The starting design was an 83-residue helical minibinder directed at a CHAD domain-containing protein from a Thermoprotei archaeon.

Target: MEPGLLRDLEEAVHRHSTLIRIGRRALIKLRYNSSELPHAVQAFRRLGRERRRLINVMRNMLSYATYIPQNLAENIDALTFFVYEVSVNEERELLRRLSYVVRKQGIELDEELRSELLEQALREVEELERVSRELLSRVKG

Starting design: MKDLTFEEFLEEFREFKRKYRKAPFLERQKLFKKFLELLKKFRNPEAGKEFLKYLKDKYSDDDEFFMAIYRRFKKIFEEKNKE

Folding the sequences together gives this model.
């Protein structure tokens, strides 16, 4: 396995974590001012793009025919553990908060946007959980 | 250190926090995993309750570090209490 693949994973995990924080801050602003909705939508769309990128990076790691090299296993384990134990749960919390804040502010999302930001996002978070769980089982350390 | 007092637990947390704050992203995840594994082995419910209160009093809802630690520890504590 190439050293660049570990770097790709680290960068994807870090970017995804950053977008979770951005999404959280966007929801705080939306809770106090409904005119922040376009900003929140943009933040959640960016988060979705980075989530899908992270899923693809993890799938790429799983597609190798050989086991994960031992010299990289601890690093891959730590990054993947963070995704499985923290990031997935943070995303579920964000989706719950988005639904709550939108309702509390009296915001009516059209069906396409609601499907994208809530239903599709939840399915993707479940996939991220599944892929990260599988990658954790493949690392030996 | 199978059963920790609240003060022993706080010392472990302070050590973790000092290292975590100064570490680059990858090393932060290694440190976080080690601390969370310690929390999963923690069997003292009184100290756990005090630790949750300490976190809530010390950090705000928008602190990324607090949110990660608080939520994970609260979940672990709640799972132990369902038995």
């Amino acid at each position: 396995m190439e050293p660049g693949l570990l770097r790709d994973l680290e960068e994807a995990v870090h970017r995804h974590s950053t977008l979770i924080r951005i999404g959280r801050r966007a929801l705080i602003k939306l809770r106090y001012n409904s005119s922040e909705l376009p900003h929140a939508v943009q933040a959640f769309r960016r988060l979705g793009r980075e989530r899908r990128r992270l899923i693809n990076v993890m799938r790429n790691m799983l597609s190798y025919a050989t086991y994960i090299p031992q010299n990289l296993a601890e690093n891959i384990d730590a990054l993947t553990f963070f995704v499985y134990e923290v990031s997935v749960n943070e995303e579920r919390e964000l989706l719950r908060r988005l639904s709550y804040v939108v309702r509390k502010q009296g915001i009516e999302l059209d069906e396409e946007l609601r499907s994208e930001l809530l239903e599709q996002a939840l399915r993707e978070v479940e996939e991220l959980e599944r892929v990260s769980r599988e990658l954790l089982s493949r690392v030996k350390g | 250190m199978k059963d920790l007092t609240f003060e022993e637990f706080l010392e472990e947390f302070r050590e973790f926090k000092r290292k975590y704050r100064k570490a680059p992203f990858l090393e932060r995840q290694k440190l976080f995993k080690k601390f969370l594994e310690l929390l999963k082995k923690f069997r003292n419910p009184e100290a756990g309750k005090e630790f949750l209160k300490y976190l809530k009093d010390k950090y705000s809802d928008d602190d990324e570090f607090f949110m990660a630690i608080y939520r994970r520890f609260k979940k672990i504590f709640e799972e132990k209490n369902k038995e």

The binder rested on a helical face of the target, using its second and fourth helices. On helix 2, F25, L26, Q29, F32 and L36 covered a largely nonpolar strip formed by target V13, H14, A78, L79, F81, F82 and V86. Binder K30 hydrogen-bonded to target N75, while K33 and K40 formed salt bridges with target D77 and E85. On helix 4, E64, R71 and R72 paired with target R24, E90 and E85, respectively.

All structures and effects on binding described here were computed, and none has been tested experimentally. Each design was compared with the baseline, the best design up to that point.

## Design 1: Q29Y and A68Y

Substituting Q29Y and A68Y together gave a predicted loss. Q29 had lain against target A78 and F82, whereas Y29 met L79 and F82. Binder position 68, previously at the edge of target V86 and E90, now touched F81 and hydrogen-bonded to D77. The binder had adopted a different pose, suggesting that the original one could not accommodate one or both bulky rings.

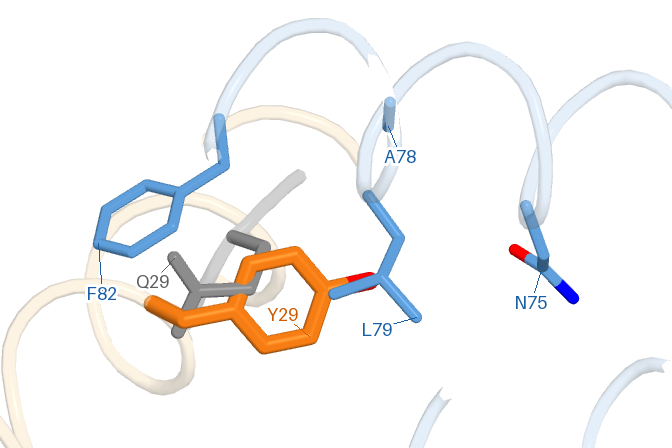
Q29Y is shown near target N75, A78, L79 and F82, with the old side chain gray, the new one orange and target residues blue. Each close-up shows one of several predicted models, with close polar atoms joined by dashes; only those that persist from model to model count as bonds in the text.

## Design 2: E37S and A68Q

With E37S and A68Q, predicted binding was essentially unchanged. S37 gave up the glutamate's faint contact with target F81, and Q68 settled against target V86. Binder K40 also lost its salt bridge to target E85. These small changes may have offset one another, and neither substitution was kept.

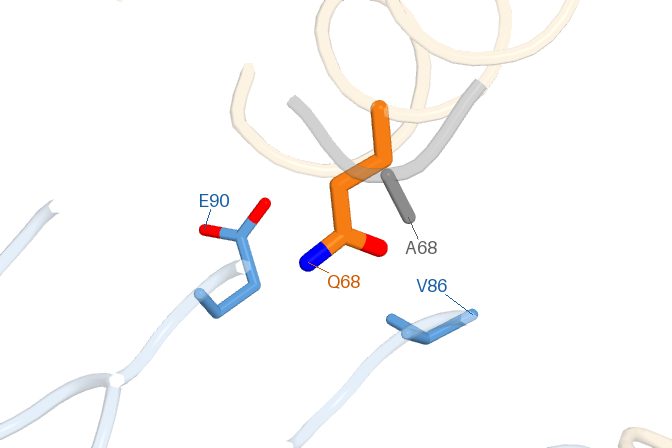
A68Q is shown with target V86 and E90.

## Design 3: F25Y and K30A

F25Y with K30A scored far below the baseline. F25 had nestled among target V13, H14 and L79, while K30 had run along target E74, N75 and A78, hydrogen-bonding to N75. The new design could not be placed reliably on the target, so its contacts were unknown. A hydroxyl in a nonpolar site or the loss of the lysine's contacts could each have been responsible.

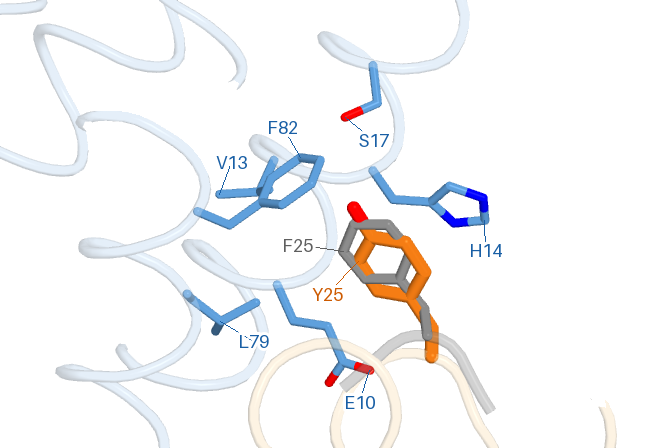
F25Y is shown with target E10, V13, H14, S17, L79 and F82.

## Design 4: L36F

L36F was predicted to stabilize the complex. The leucine had touched only target F81, while the phenylalanine reached both F81 and E85. A broader, flat side chain plausibly covered the target's aromatic ring better. Binder K30 lost contact with target A78, and K33 came near the like-charged target K140, but neither cancelled the gain. F36 entered the baseline.

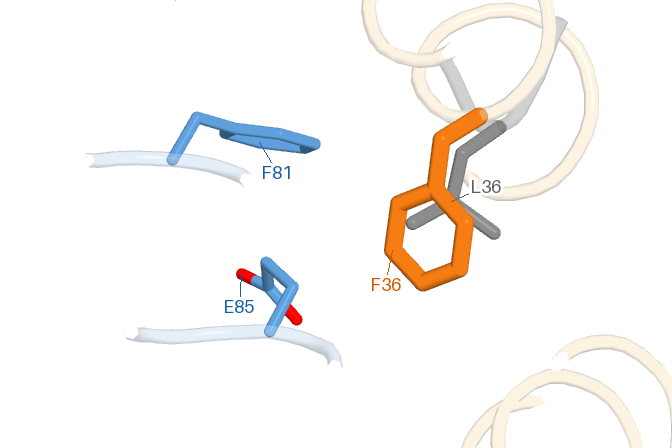
L36F is shown beside target F81 and E85.

## Design 5: F25N and F36L

The combination of F25N and F36L produced a large predicted loss. In the baseline, F25 contacted target E10, V13, H14 and L79, but the small, polar asparagine only grazed E10 and H14. L36 still reached target F81 and E85, although binder F32 lost contact with F81. Uncovering the nonpolar site at V13 and L79 probably added to the cost of reversing L36F.

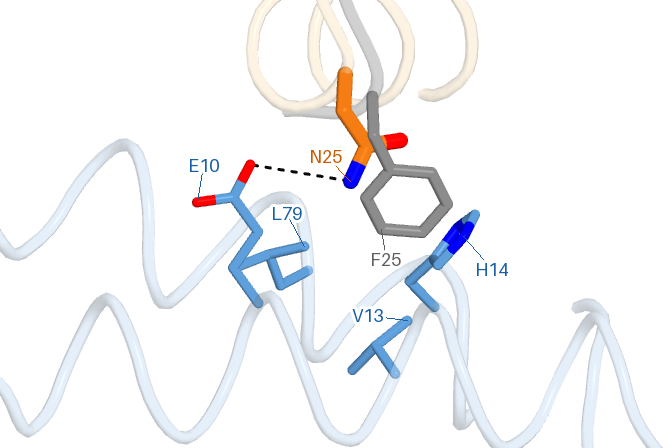
F25N is shown with target E10, V13, H14 and L79.

## Design 6: R72N

R72N scored level with the baseline. The arginine had held target E85 through a salt bridge and a hydrogen bond to its backbone. The asparagine instead touched target V86 and hydrogen-bonded to N89 and E90, apparently an even exchange of polar interactions. R72 was retained.

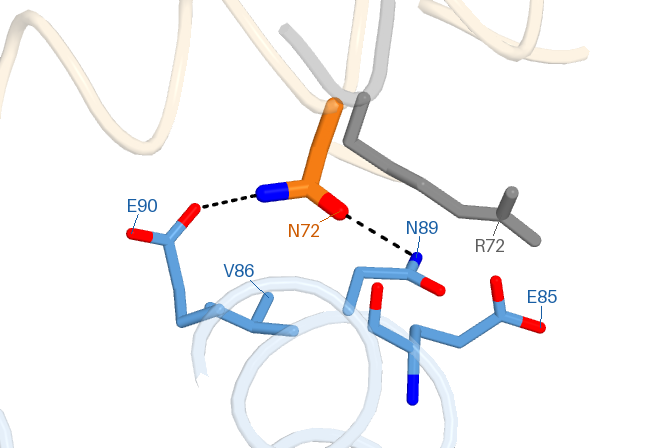
R72N is shown among target E85, V86, N89 and E90.

## Design 7: E64A

Shortening the side chain with E64A made no appreciable difference to predicted binding. The glutamate's salt bridge with target R24 gave way to a marginal contact. Ion pairs near solvent often contribute little, because water satisfies both charges almost as well, and that may have applied here. The baseline kept E64.

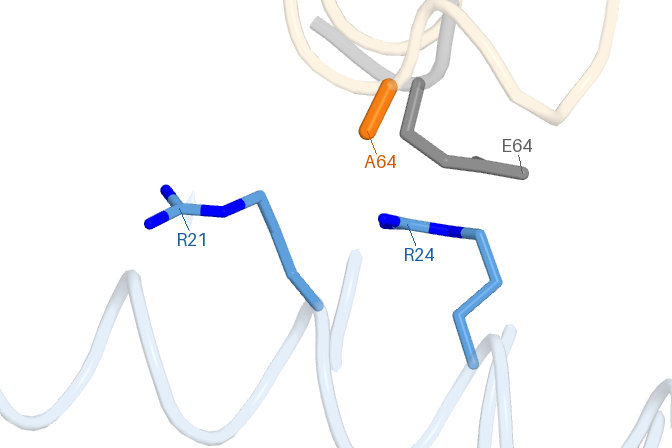
E64A is shown near target R21 and R24.

## Design 8: R72L

R72L was expected to bind about as well as the baseline and was not adopted. The leucine merely brushed target E85 and V86, with none of the arginine's polar bonds. Binder K40 lost its salt bridge to E85 as well. Since nothing obvious replaced these interactions, charge pairing with E85 appeared dispensable.

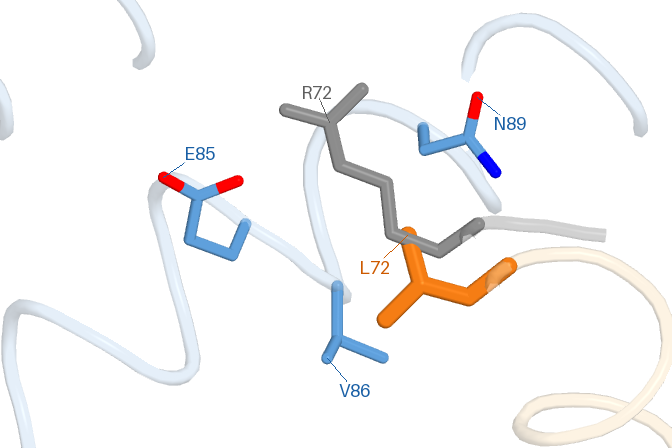
R72L is shown with target E85, V86 and N89.

## Design 9: F25T

The F25T design was expected to be a weaker binder. Threonine kept only a slight contact with target E10 and no longer reached V13, H14 or L79. A new contact between binder R72 and target N89 did not compensate. This single substitution showed that position 25 mattered in the models, probably because the ring buried surface that a short side chain could not.

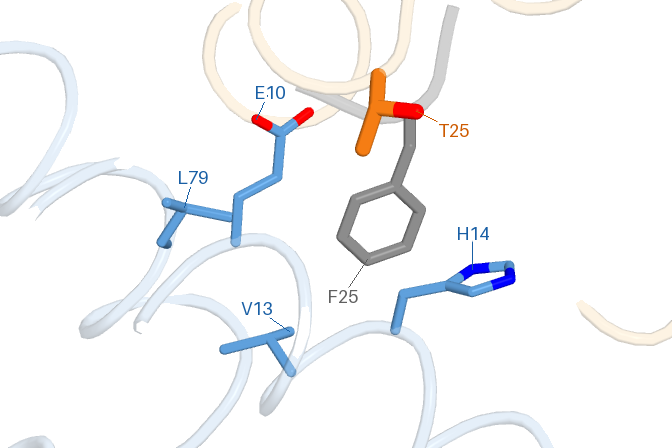
F25T is shown with target E10, V13, H14 and L79.

## Design 10: Q29M

Q29M scored above the baseline. Methionine touched the same target residues as glutamine had: A78, L79 and F82. All are nonpolar, so a flexible hydrophobic chain probably suited them better than an amide with no hydrogen-bond partner on the target. Binder K30 regained target A78 and R72 reached N89, while E64 lay less closely against target R24. M29 was carried forward.

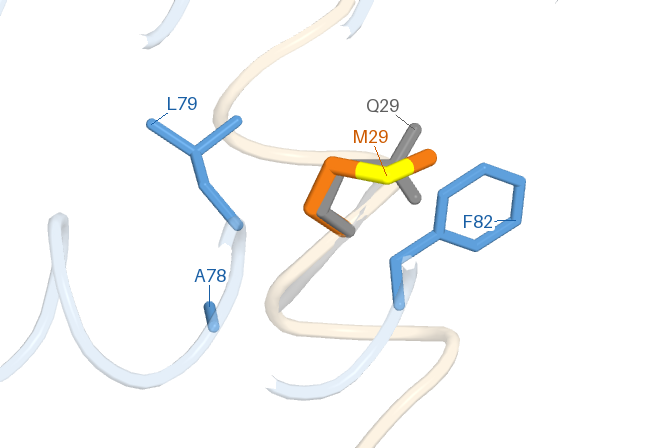
Q29M is shown against target A78, L79 and F82.

## Design 11: F25L and E64I

Together, F25L and E64I were predicted to destabilize the complex. L25 contacted target E10 and H14 but missed V13 and L79. I64 met target I20, giving up the glutamate's contact with R21 and salt bridge with R24. Binder K30, E37 and R72 also lost contacts. Because removing the glutamate had been neutral in design 7, F25L was the likelier cause, though it was not tested alone.

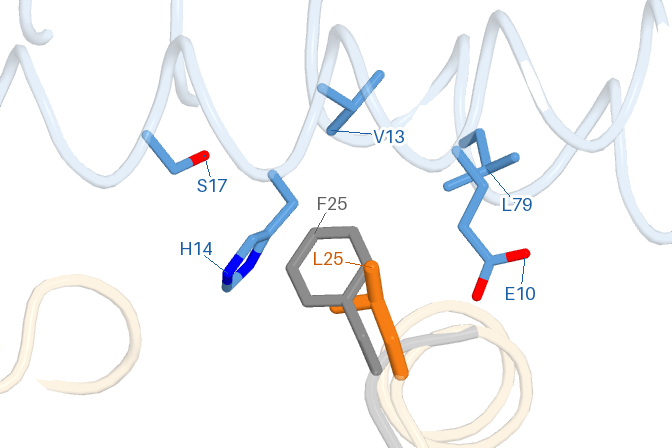
F25L is shown with target E10, V13, H14, S17 and L79.

## Design 12: F65Y and R72F

F65Y and R72F brought neither a predicted gain nor a loss. Y65 preserved the contact with target F82 and added a hydrogen bond to S17. F72 lay against target E85 without the arginine's polar bonds. Elsewhere, binder F36 gained target V86, F32 and E37 lost F81, and the E64 salt bridge to R24 disappeared. The changes may have balanced out, and the baseline stood.

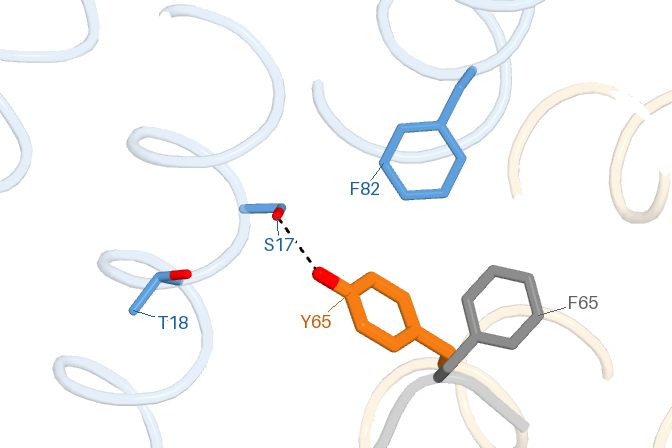
F65Y is shown near target S17, T18 and F82.

## Design 13: F25I

On its own, F25I caused a large predicted loss. Like leucine, isoleucine touched target E10 and H14 while leaving V13 and L79 uncovered, and binder E37 lost target F81. Hydrophobicity was apparently insufficient without the reach and flat shape of the ring. The contacts did not explain why the loss was larger than that of F25T against its own baseline.

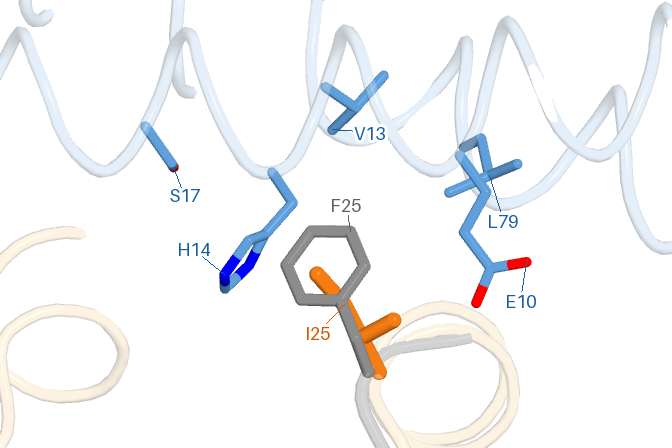
F25I is shown with target E10, V13, H14, S17 and L79.

## Design 14: K41E and K75Q

The design carrying K41E and K75Q was expected to be a stronger binder. Position 41 had no persistent contact with the target before or after, and Q75 hydrogen-bonded to target N89 just as the lysine had. Contacts therefore did not account for the gain. Both substitutions lowered the binder's net charge, which might have helped, but their effects could not be separated. Both joined the baseline.

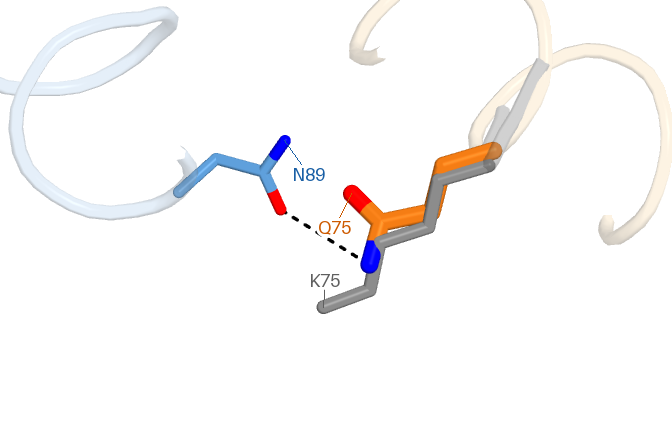
K75Q is shown beside target N89.

## Design 15: R14K and I69M

R14K with I69M scored below the baseline. Neither binder position, on helices 1 and 4 respectively, engaged the target consistently in either form. The only change noted at the interface was that binder K40 no longer lay against target E85, a weak explanation given design 8. An indirect effect on the binder's own helix packing was possible.

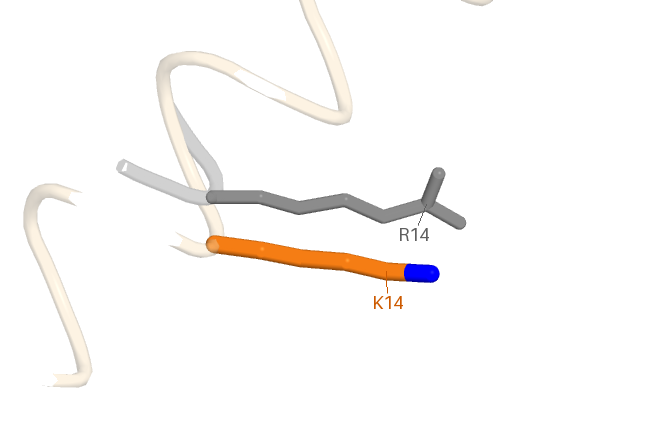
R14K is shown with no target residue close enough to be drawn.

## Design 16: L38I and F65I

Introducing L38I and F65I gave a predicted gain. Position 38 remained away from the target, and I65 touched target F82 as the phenylalanine had. Binder D61, in a loop, newly contacted target R24 and formed a salt bridge with R97. Altered packing may have let the loop approach the target, although neither substitution could be credited alone. Both were carried forward.

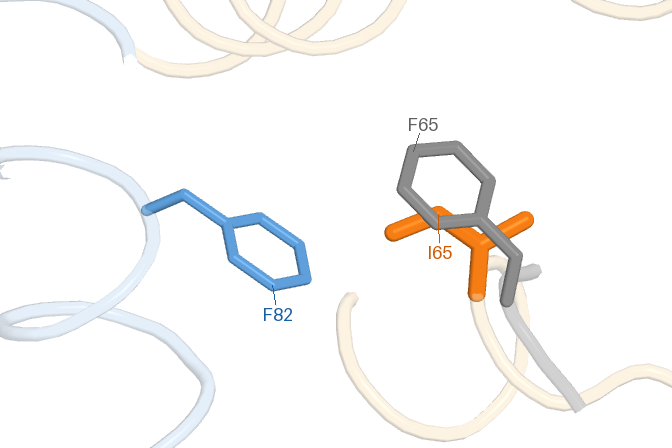
F65I is shown against target F82.

## Design 17: Y59V

Y59V left predicted binding about where it was and was not kept. Neither side chain at this loop position made lasting contact with the target. Nearby, binder D61 lost its interactions with target R24 and R97 at no evident cost, casting doubt on them as the source of the preceding gain.

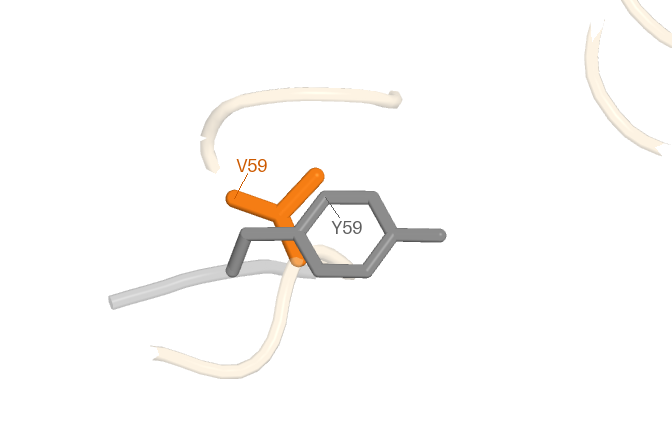
Y59V is shown with no target residue within drawing range.

## The resulting design

Design 16 was the best overall, carrying Q29M, L36F, L38I, K41E, F65I and K75Q. It scored far above the starting design, and its interface was modeled with confidence.

Final design: MKDLTFEEFLEEFREFKRKYRKAPFLERMKLFKKFFEILKEFRNPEAGKEFLKYLKDKYSDDDEIFMAIYRRFKQIFEEKNKE

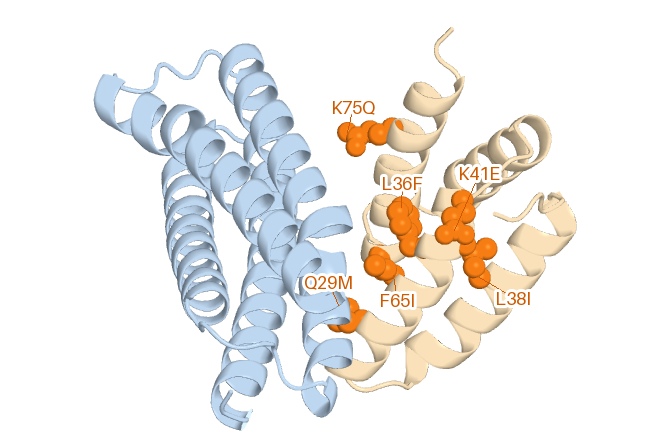
The final complex is shown with the target pale blue, the binder pale orange and side chains that differ from the start as orange spheres.

## What the target favors

The predictions favored close nonpolar coverage by binder helix 2. Position 25 was best left as phenylalanine, spanning target V13, H14 and L79. Threonine and isoleucine each lowered predicted binding, as did the paired designs containing leucine, asparagine or tyrosine there. Methionine at 29 suited target A78, L79 and F82, and phenylalanine at 36 suited target F81. Binder L26 and F32 completed this surface but were never varied.

Around this core, binder K30 and K33 retained polar bonds to target N75 and D77, though their individual value was not established. Helix 4 was more permissive: position 64 accepted alanine and position 72 accepted asparagine or leucine, so their salt bridges appeared optional. I38, E41, I65 and Q75 were favored only as the pairs in which they were introduced.

The models argued against shrinking or replacing the ring at binder position 25, placing tyrosines at both 29 and 68, and assuming that positions away from the target, such as 14 and 69, can be changed freely. Above all, they favored hydrophobic side chains shaped to fit the target's strip from V13 and L79 to F81 and F82.